How does a binder grip a surface that is oily in the middle of its strands and charged along its loops? The site considered here, on a TRAM domain-containing protein, offers isoleucine, leucine and tyrosine side chains beside a mixture of acids and bases. Our binder, a nanobody, has to deal with both kinds of chemistry using its three binding loops, CDR1, CDR2 and CDR3.

The target sequence is MSDPIEESIALTLTESVGEEITVVAMKSRKQSSLPYSRLPSGKIVLFEERDPFSYRIKPGDVVDCVIKIVKPSYIIVKPIRIRRR

The starting nanobody is QVQLQESGGGLVQPGGSLRLSCAASGDVDLILRVGWYRQSPGKQRELVATIYVSGSTEHVYSVKGRFTISRENAKNAWYLQMNSLKPEDTGVYYCHALDIFREESWGQGTQVTVSS

Predicted starting complex, target first:
């Protein structure tokens, strides 16, 4: 189990392009869809579709990411490290 | 939900050009990417080009250098510029959108016919 205080602080402090965040991959309701995640704000986190590394993520993975795009309802991140739990 | 409407199809001679348009309405702020697909008689619908919310584009090999997908800034519209058209480009062209919930939307299609 990751450090909930450190992970929580990272999730609440930034939504800026270029910032590194850590998220937990969640299973999409649609079968065969890529996993996603959520920020504490409820904002959806999407892994960059064009990055082949995104296709290695499985639900439950802890993923270190760089924020690439910030929109009102979602962000797109580039995964840089996958840590299995 | 997103609604899509294509326009701009028609009859054109080989070597000619057409510009297809796709107008979106509804929950357009949730769109993650837009693509153009085509379906020739007797074949399955195939991807032609994709534009991502980042602005990045991809084109299949058979149309690379001849077709260009683009997005109209400040409007919910996308285009497919088709140059150097060939008879094998004949088919029904569909606009496709994927939203952040992985819900797909399709237009009704616009016919492109390339013939002498």
């Amino acid at each position: 189990m990751s450090d909930p205080i450190e992970e929580s602080i990272a999730l609440t402090l930034t939504e800026s392009v270029g910032e590194e965040i850590t998220v937990v991959a969640m299973k999409s309701r649609k079968q065969s869809s890529l996993p996603y995640s959520r920020l504490p704000s409820g904002k959806i986190v999407l892994f960059e579709e064009r990055d082949p590394f995104s296709y290695r993520i499985k639900p439950g993975d802890v993923v270190d990411c760089v924020i690439k795009i910030v929109k009102p309802s979602y962000i797109i991140v580039k995964p840089i490290r996958i840590r299995r739990r | 939900q997103v609604q899509l409407q294509e326009s701009g199809g028609g009859l054109v001679q080989p070597g000619g050009s057409l510009r297809l348009s796709c107008a979106a309405s509804g929950d357009v702020d949730l769109i993650l990417r837009v693509g153009w697909y085509r379906q020739s008689p007797g074949k399955q619908r195939e991807l032609v080009a994709t534009i991502y919310v980042s602005g990045s584009t991809e084109h299949v090999y058979s149309v690379k250098g001849r077709f260009t997908i683009s997005r109209e800034n400040a409007k919910n519209a996308w285009y497919l510029q088709m140059n150097s058209l060939k008879p094998e480009d004949t088919g029904v062209y569909y606009c496709h959108a994927l939203d952040i919930f992985r819900e797909e939307s399709w237009g009704q299609g616009t016919q492109v016919t390339v013939s002498s």

All structures and outcomes here are computed rather than measured, with changes in binding reflecting how a structure prediction model rates each variant's interface. Residues are numbered sequentially along each chain, not by an antibody scheme, and edits are always to the binder.

At the start, the binder's L32, I100 and F101 lie against the target's strand residues I44, L46 and Y74. The binder's R33 and R102 form salt bridges with target E49, and its E103 pairs with target K30. In CDR2, Y52, S56 and E58 gather around target R50. This design is our first running best.

Should S56A, in CDR2, make the binder hold the target less well than the running best does?

Result: No, it is predicted to bind better. The serine both touches target R50 and hydrogen-bonds to it, while alanine keeps only the touch. The hydrogen bond appears dispensable, perhaps because an exposed hydroxyl is served about as well by water. S56A is carried forward.

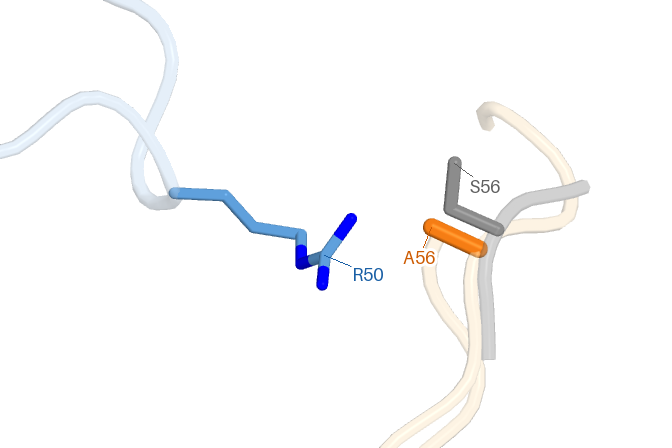
S56A beside target R50, with the old side chain in gray, the new one in orange and the target's residues in blue. Only one of the repeated predictions is pictured each time, with dashes for its possible hydrogen bonds; the discussion ignores those that don't recur across predictions.

If the binder carried S54K, also in CDR2, would its binding get stronger?

Result: No, it is expected to weaken greatly. The serine only grazes target I69, and with lysine the model cannot place the binder confidently. A long, positive side chain may be unwelcome so near target R50. We keep the serine.

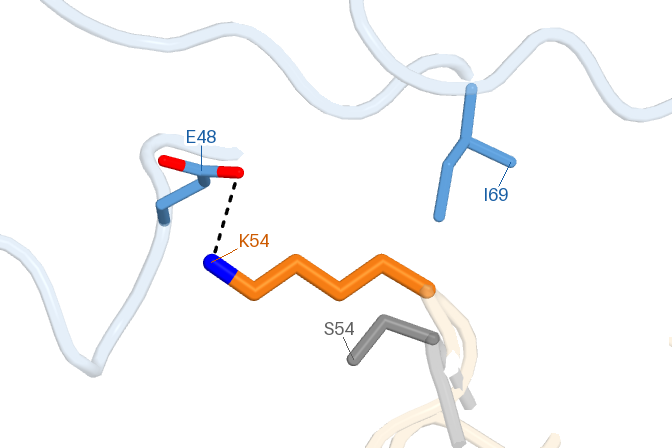
S54K with target E48 and I69.

What happens to binding with Y52W and E58Y in CDR2, together with E103Q in CDR3?

Result: It likely goes down. Tryptophan stays against target R50 and hydrogen-bonds to target E49, which the tyrosine merely touched. But the binder's Y58 and Q103 find no lasting partners, so the salt bridges to target R50 and K30 disappear. Those losses may outweigh the new bond, though we cannot separate the three edits. None is kept.

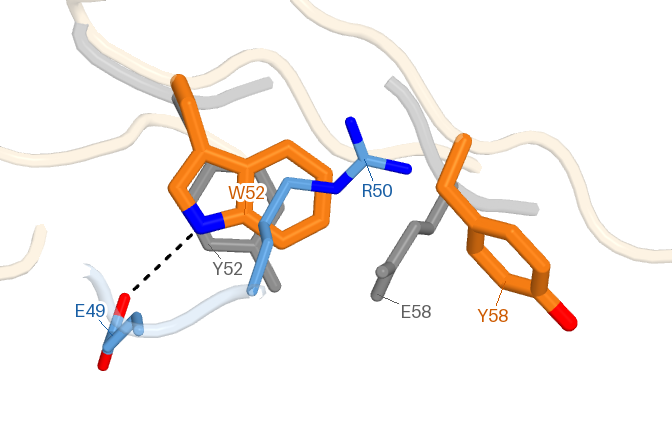
Y52W and E58Y with target E49 and R50.

How does I100F, in CDR3, compare with the running best in affinity?

Result: It is predicted to fall far short. Isoleucine nestles against target L46 and Y74, whereas phenylalanine leaves no reliable model of the complex. Both are hydrophobic, so shape is the likelier issue: a broad, rigid ring may not fit where a compact, branched chain does. I100 stays.

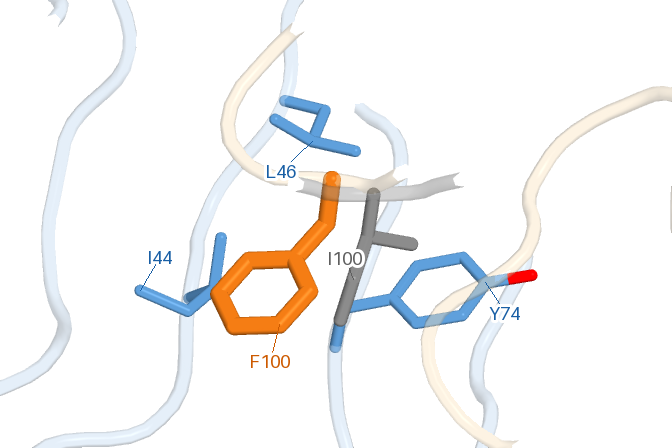
I100F with target I44, L46 and Y74.

Briefly, what do R33W in CDR1 and R102Y in CDR3 do to binding?

Result: They impair it severely in the prediction. Both binder arginines form salt bridges with target E49, and R102 also rests on target K30 and S33. With two aromatics in their place, no dependable binding arrangement emerges. Stripping E49 of both positive partners is a plausible cause, but either edit could be responsible. Both are dropped.

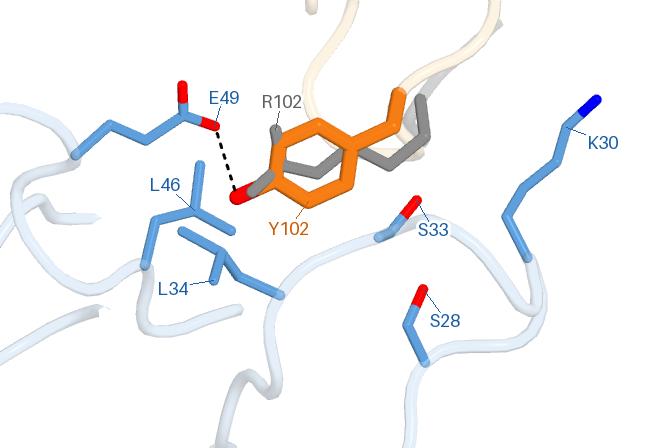
R102Y with target S28, K30, S33, L34, L46 and E49.

Assuming a variant with R102W and E103D in CDR3 were built, would it beat the running best?

Result: Yes, the model expects so. Tryptophan gives up the salt bridge to target E49 and lies against target K30 and S32, while the shorter aspartate preserves the bridge to K30. Position 102 can therefore do without its charge here, perhaps because the binder's R33 still serves E49 and a flat ring suits the hydrocarbon stem of a lysine. The pair shares the credit and is carried forward.

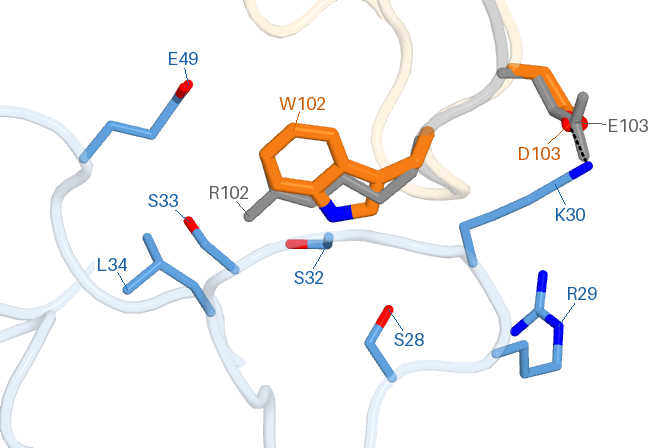
R102W and E103D with target S28, R29, K30, S32, S33, L34 and E49.

Should we expect F101G, in CDR3, to bind worse than the running best?

Result: Yes, its predicted binding is worse. By now the phenylalanine only brushes target R29 and K30, and glycine still brushes K30. So small a change in contacts explains little, although glycine may loosen the loop that holds the binder's I100 and W102. The edit is discarded.

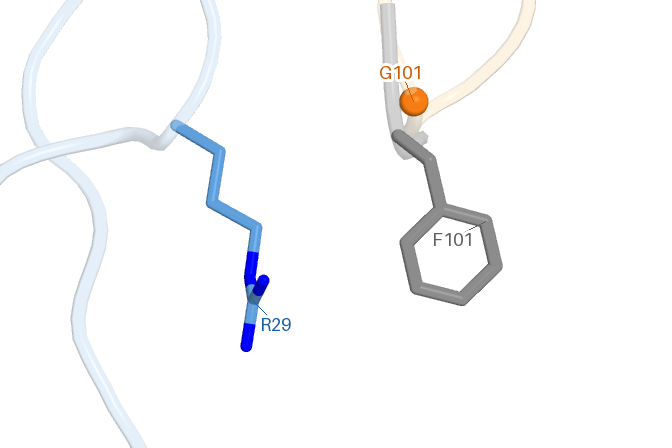
F101G with target R29.

Would binding strengthen if the binder carried S54D in CDR2, with L98V and F101Y in CDR3?

Result: Yes, it is computed to get stronger. Aspartate forms a salt bridge with target R50 and settles against target I69, despite the like charge of target E48 nearby. The binder's A56 and E58 lose their hold on R50 as D54 takes over. Tyrosine reaches target I44, and the binder's W102 gains contact with target E49, while position 98 has no stable contact before or after. An acid succeeding where lysine fared badly suggests that charge matters at 54, but no edit is isolated. All three are kept.

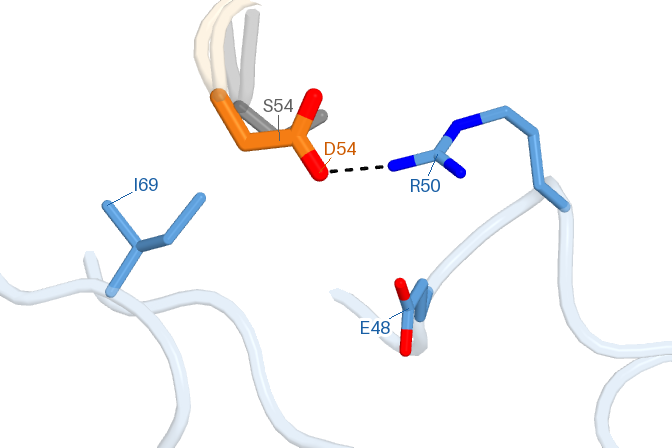
S54D with target E48, R50 and I69.

What becomes of binding with R33I, in CDR1?

Result: It likely drops sharply. Arginine lies along target E49 and pairs with its charge, while isoleucine hardly reaches it. The binder's Y52 loses its contact with E49 too. This single edit suggests that R33 both supplies the countercharge and supports a neighbor, so arginine remains.

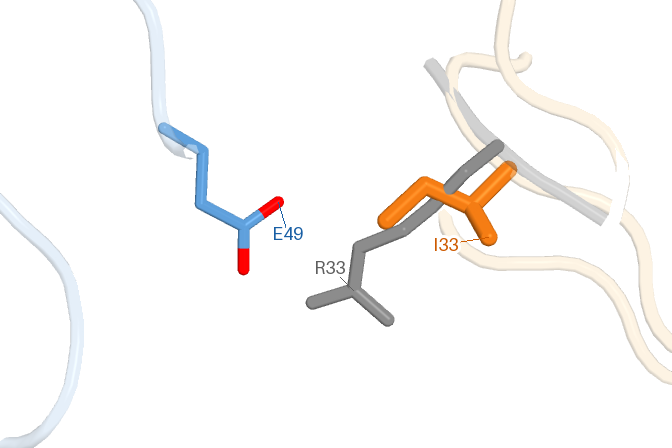
R33I with target E49.

Where does Y52S, in CDR2, stand against the running best in affinity?

Result: Far below it, by prediction. The tyrosine ring spans target E49 and R50, but serine only skims R50. The binder's R33 also stops lying closely against E49, mirroring the previous trial. A hydroxyl without the ring seems insufficient, and we retain Y52.

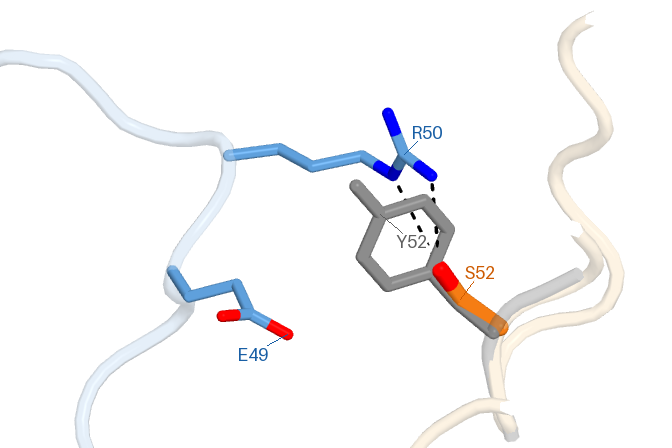
Y52S with target E49 and R50.

How do V53T in CDR2 and I100R in CDR3 affect binding?

Result: Badly, with a large predicted loss. The valine lightly contacts target I69, K71, Y74 and I76, and the isoleucine sits on target L46 and Y74. The variant yields no trustworthy complex. Both edits bring polarity to a largely oily surface, and burying arginine there would be especially costly, though their effects are not separated. Neither is kept.

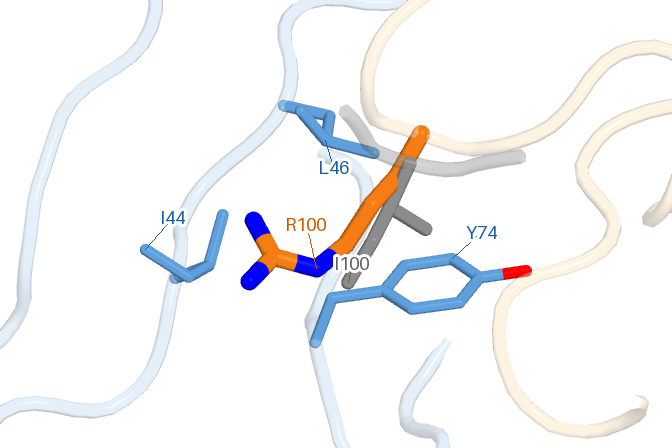
I100R with target I44, L46 and Y74.

If we built D29L and L32I in CDR1 along with I100Y in CDR3, would that beat the running best?

Result: Probably not, as it is modelled to do much worse. Beforehand, the binder's D29 is at the edge of target Y74, and its L32 and I100 share target L46. Afterward, the binder's position is too uncertain to read contacts. A ring at 100 again accompanies a large loss, though reshaping L32 or removing the D29 charge may contribute. We set all three aside.

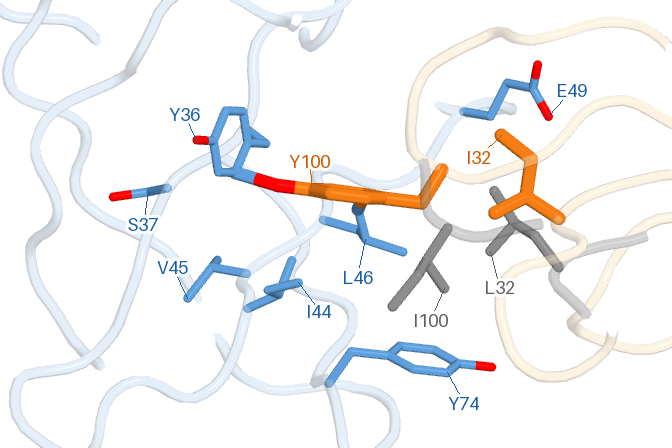
I100Y and L32I with target Y36, S37, I44, V45, L46, E49 and Y74.

Is Y52N, in CDR2, likely to bind worse than the running best?

Result: Yes, far worse in the model. Asparagine leaves target E49 and scarcely meets target R50, and the binder's R33 again loses its close fit to E49. A new backbone hydrogen bond from binder I31 to target Y74 does not compensate. Like serine, asparagine is probably too small, so tyrosine stays.

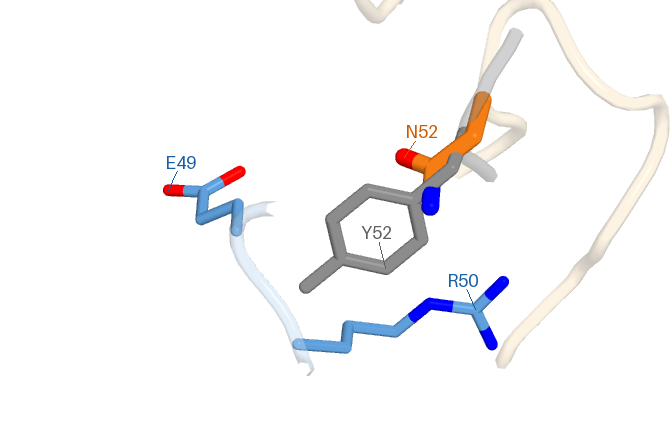
Y52N with target E49 and R50.

With Y52D at that same position, would binding get stronger?

Result: No, it is predicted to weaken greatly. Aspartate does make a salt bridge with target R50, but the ring's contacts with target E49 and R50 vanish, and the binder's R33 no longer fits snugly against E49. An added charge pair apparently cannot replace that surface. The edit is not kept.

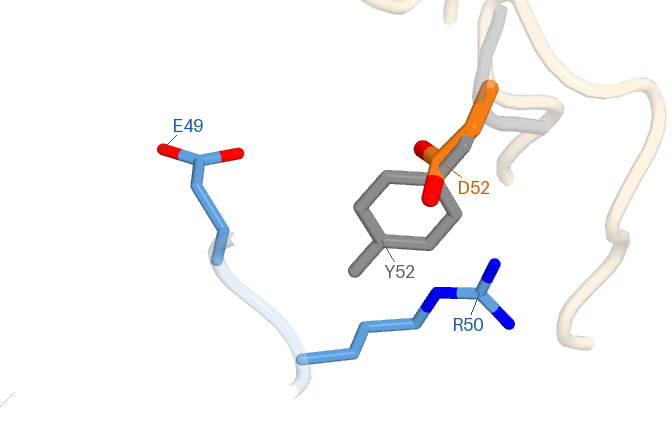
Y52D with target E49 and R50.

What happens to binding if A56S restores the original serine in CDR2?

Result: It likely stays put. Alanine now only grazes target R50, and serine recovers the hydrogen bond. The binder's D54 is no longer close to target E48, but its W102 loses contact with target K30. These changes may cancel, and once more the hydrogen bond brings no net gain. Alanine remains.

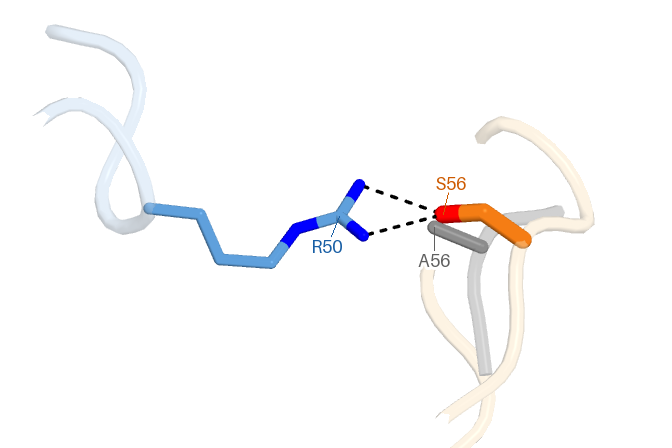
A56S with target R50.

How does a variant with L30E in CDR1, A56G in CDR2 and Y101I in CDR3 compare with the running best?

Result: It falls short in predicted affinity. Binder positions 30 and 56 remain marginal, near target S73 and R50 respectively. Isoleucine at 101 only skims target K30 and I44, giving up the tyrosine's firmer contact with I44. The binder's I100 picks up I44, but its D54 slips off target I69. Losing the ring may matter, as with F101G, but the blame cannot be assigned. None is carried forward.

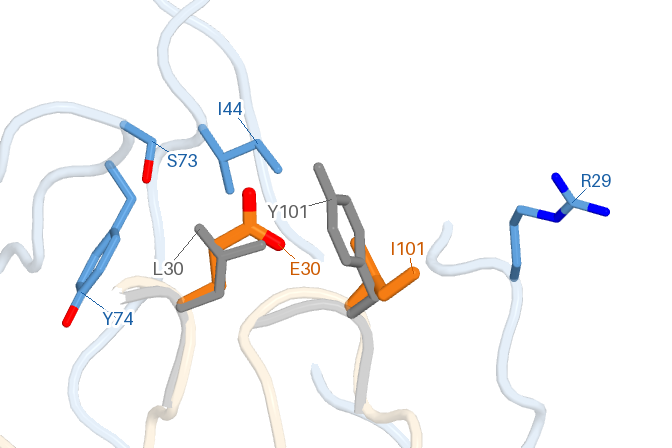
Y101I and L30E with target R29, I44, S73 and Y74.

And E58N, in CDR2: what is its effect on binding?

Result: A predicted improvement. The glutamate has had little contact with target R50 since the binder's D54 arrived, and asparagine has no consistent partner. The binder's W102 also leaves target K30, so the contacts do not explain the gain. Removing a now redundant acid near D54 might help. E58N joins the running best.

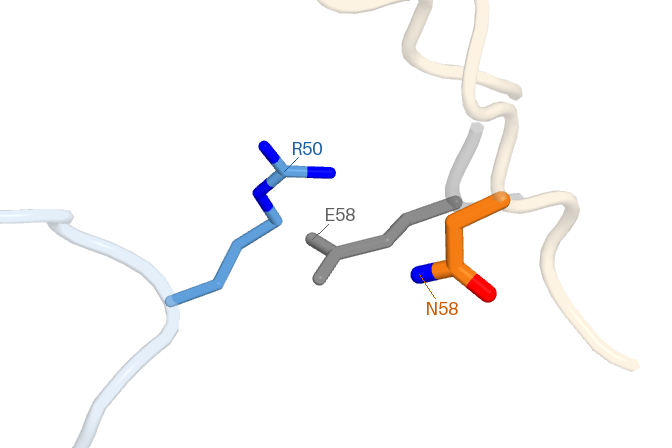
E58N with target R50.

Would a binder built with L30F in CDR1 and Y52P in CDR2 beat the running best?

Result: Probably not, since the predicted loss is large. The leucine barely meets target S73, while the tyrosine covers target E49 and R50, and the variant has no convincing bound arrangement. Proline removes the ring and constrains the backbone, making it the likelier culprit given the other edits at 52, though L30F is not tested alone. Both are dropped.

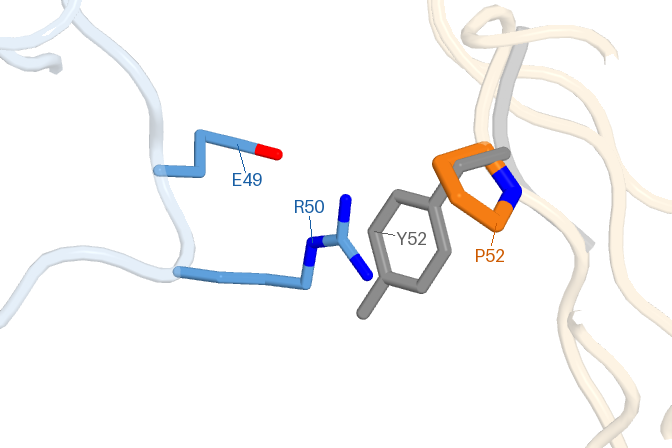
Y52P with target E49 and R50.

The best design overall carries S54D, S56A, E58N, L98V, F101Y, R102W and E103D. It is predicted to bind far better than the start, with a confidently modelled interface.

Its sequence is QVQLQESGGGLVQPGGSLRLSCAASGDVDLILRVGWYRQSPGKQRELVATIYVDGATNHVYSVKGRFTISRENAKNAWYLQMNSLKPEDTGVYYCHAVDIYWDESWGQGTQVTVSS

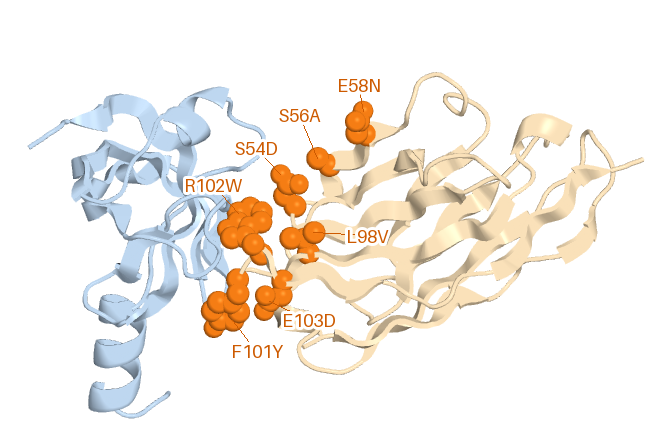
The whole final complex, with the target in pale blue, the binder in pale orange and the side chains that differ from the start as orange spheres.

So what does this target want? On its hydrophobic strands, the predictions favor aliphatic side chains: binder L32 and I100 both rest on target L46 and Y74. Every variant with a ring or a charge at 100 does far worse, although only phenylalanine is tested alone. An aromatic seems to suit position 101, where tyrosine covers target I44.

Around target E49 and R50, the predictions favor arginine at binder position 33 and tyrosine at 52, which appear to support each other. Avoid removing that positive charge or shrinking that ring, even in exchange for a salt bridge. At 54 they favor an acid that reaches target R50, and disfavor lysine. With that acid present, 58 is better as neutral asparagine than as glutamate, and 56 accepts alanine or serine.

Along the target's basic loop, the predictions favor a pair introduced together: binder W102, which ends up against target S33, L34 and E49, and binder D103, which forms salt bridges with target R29 and K30.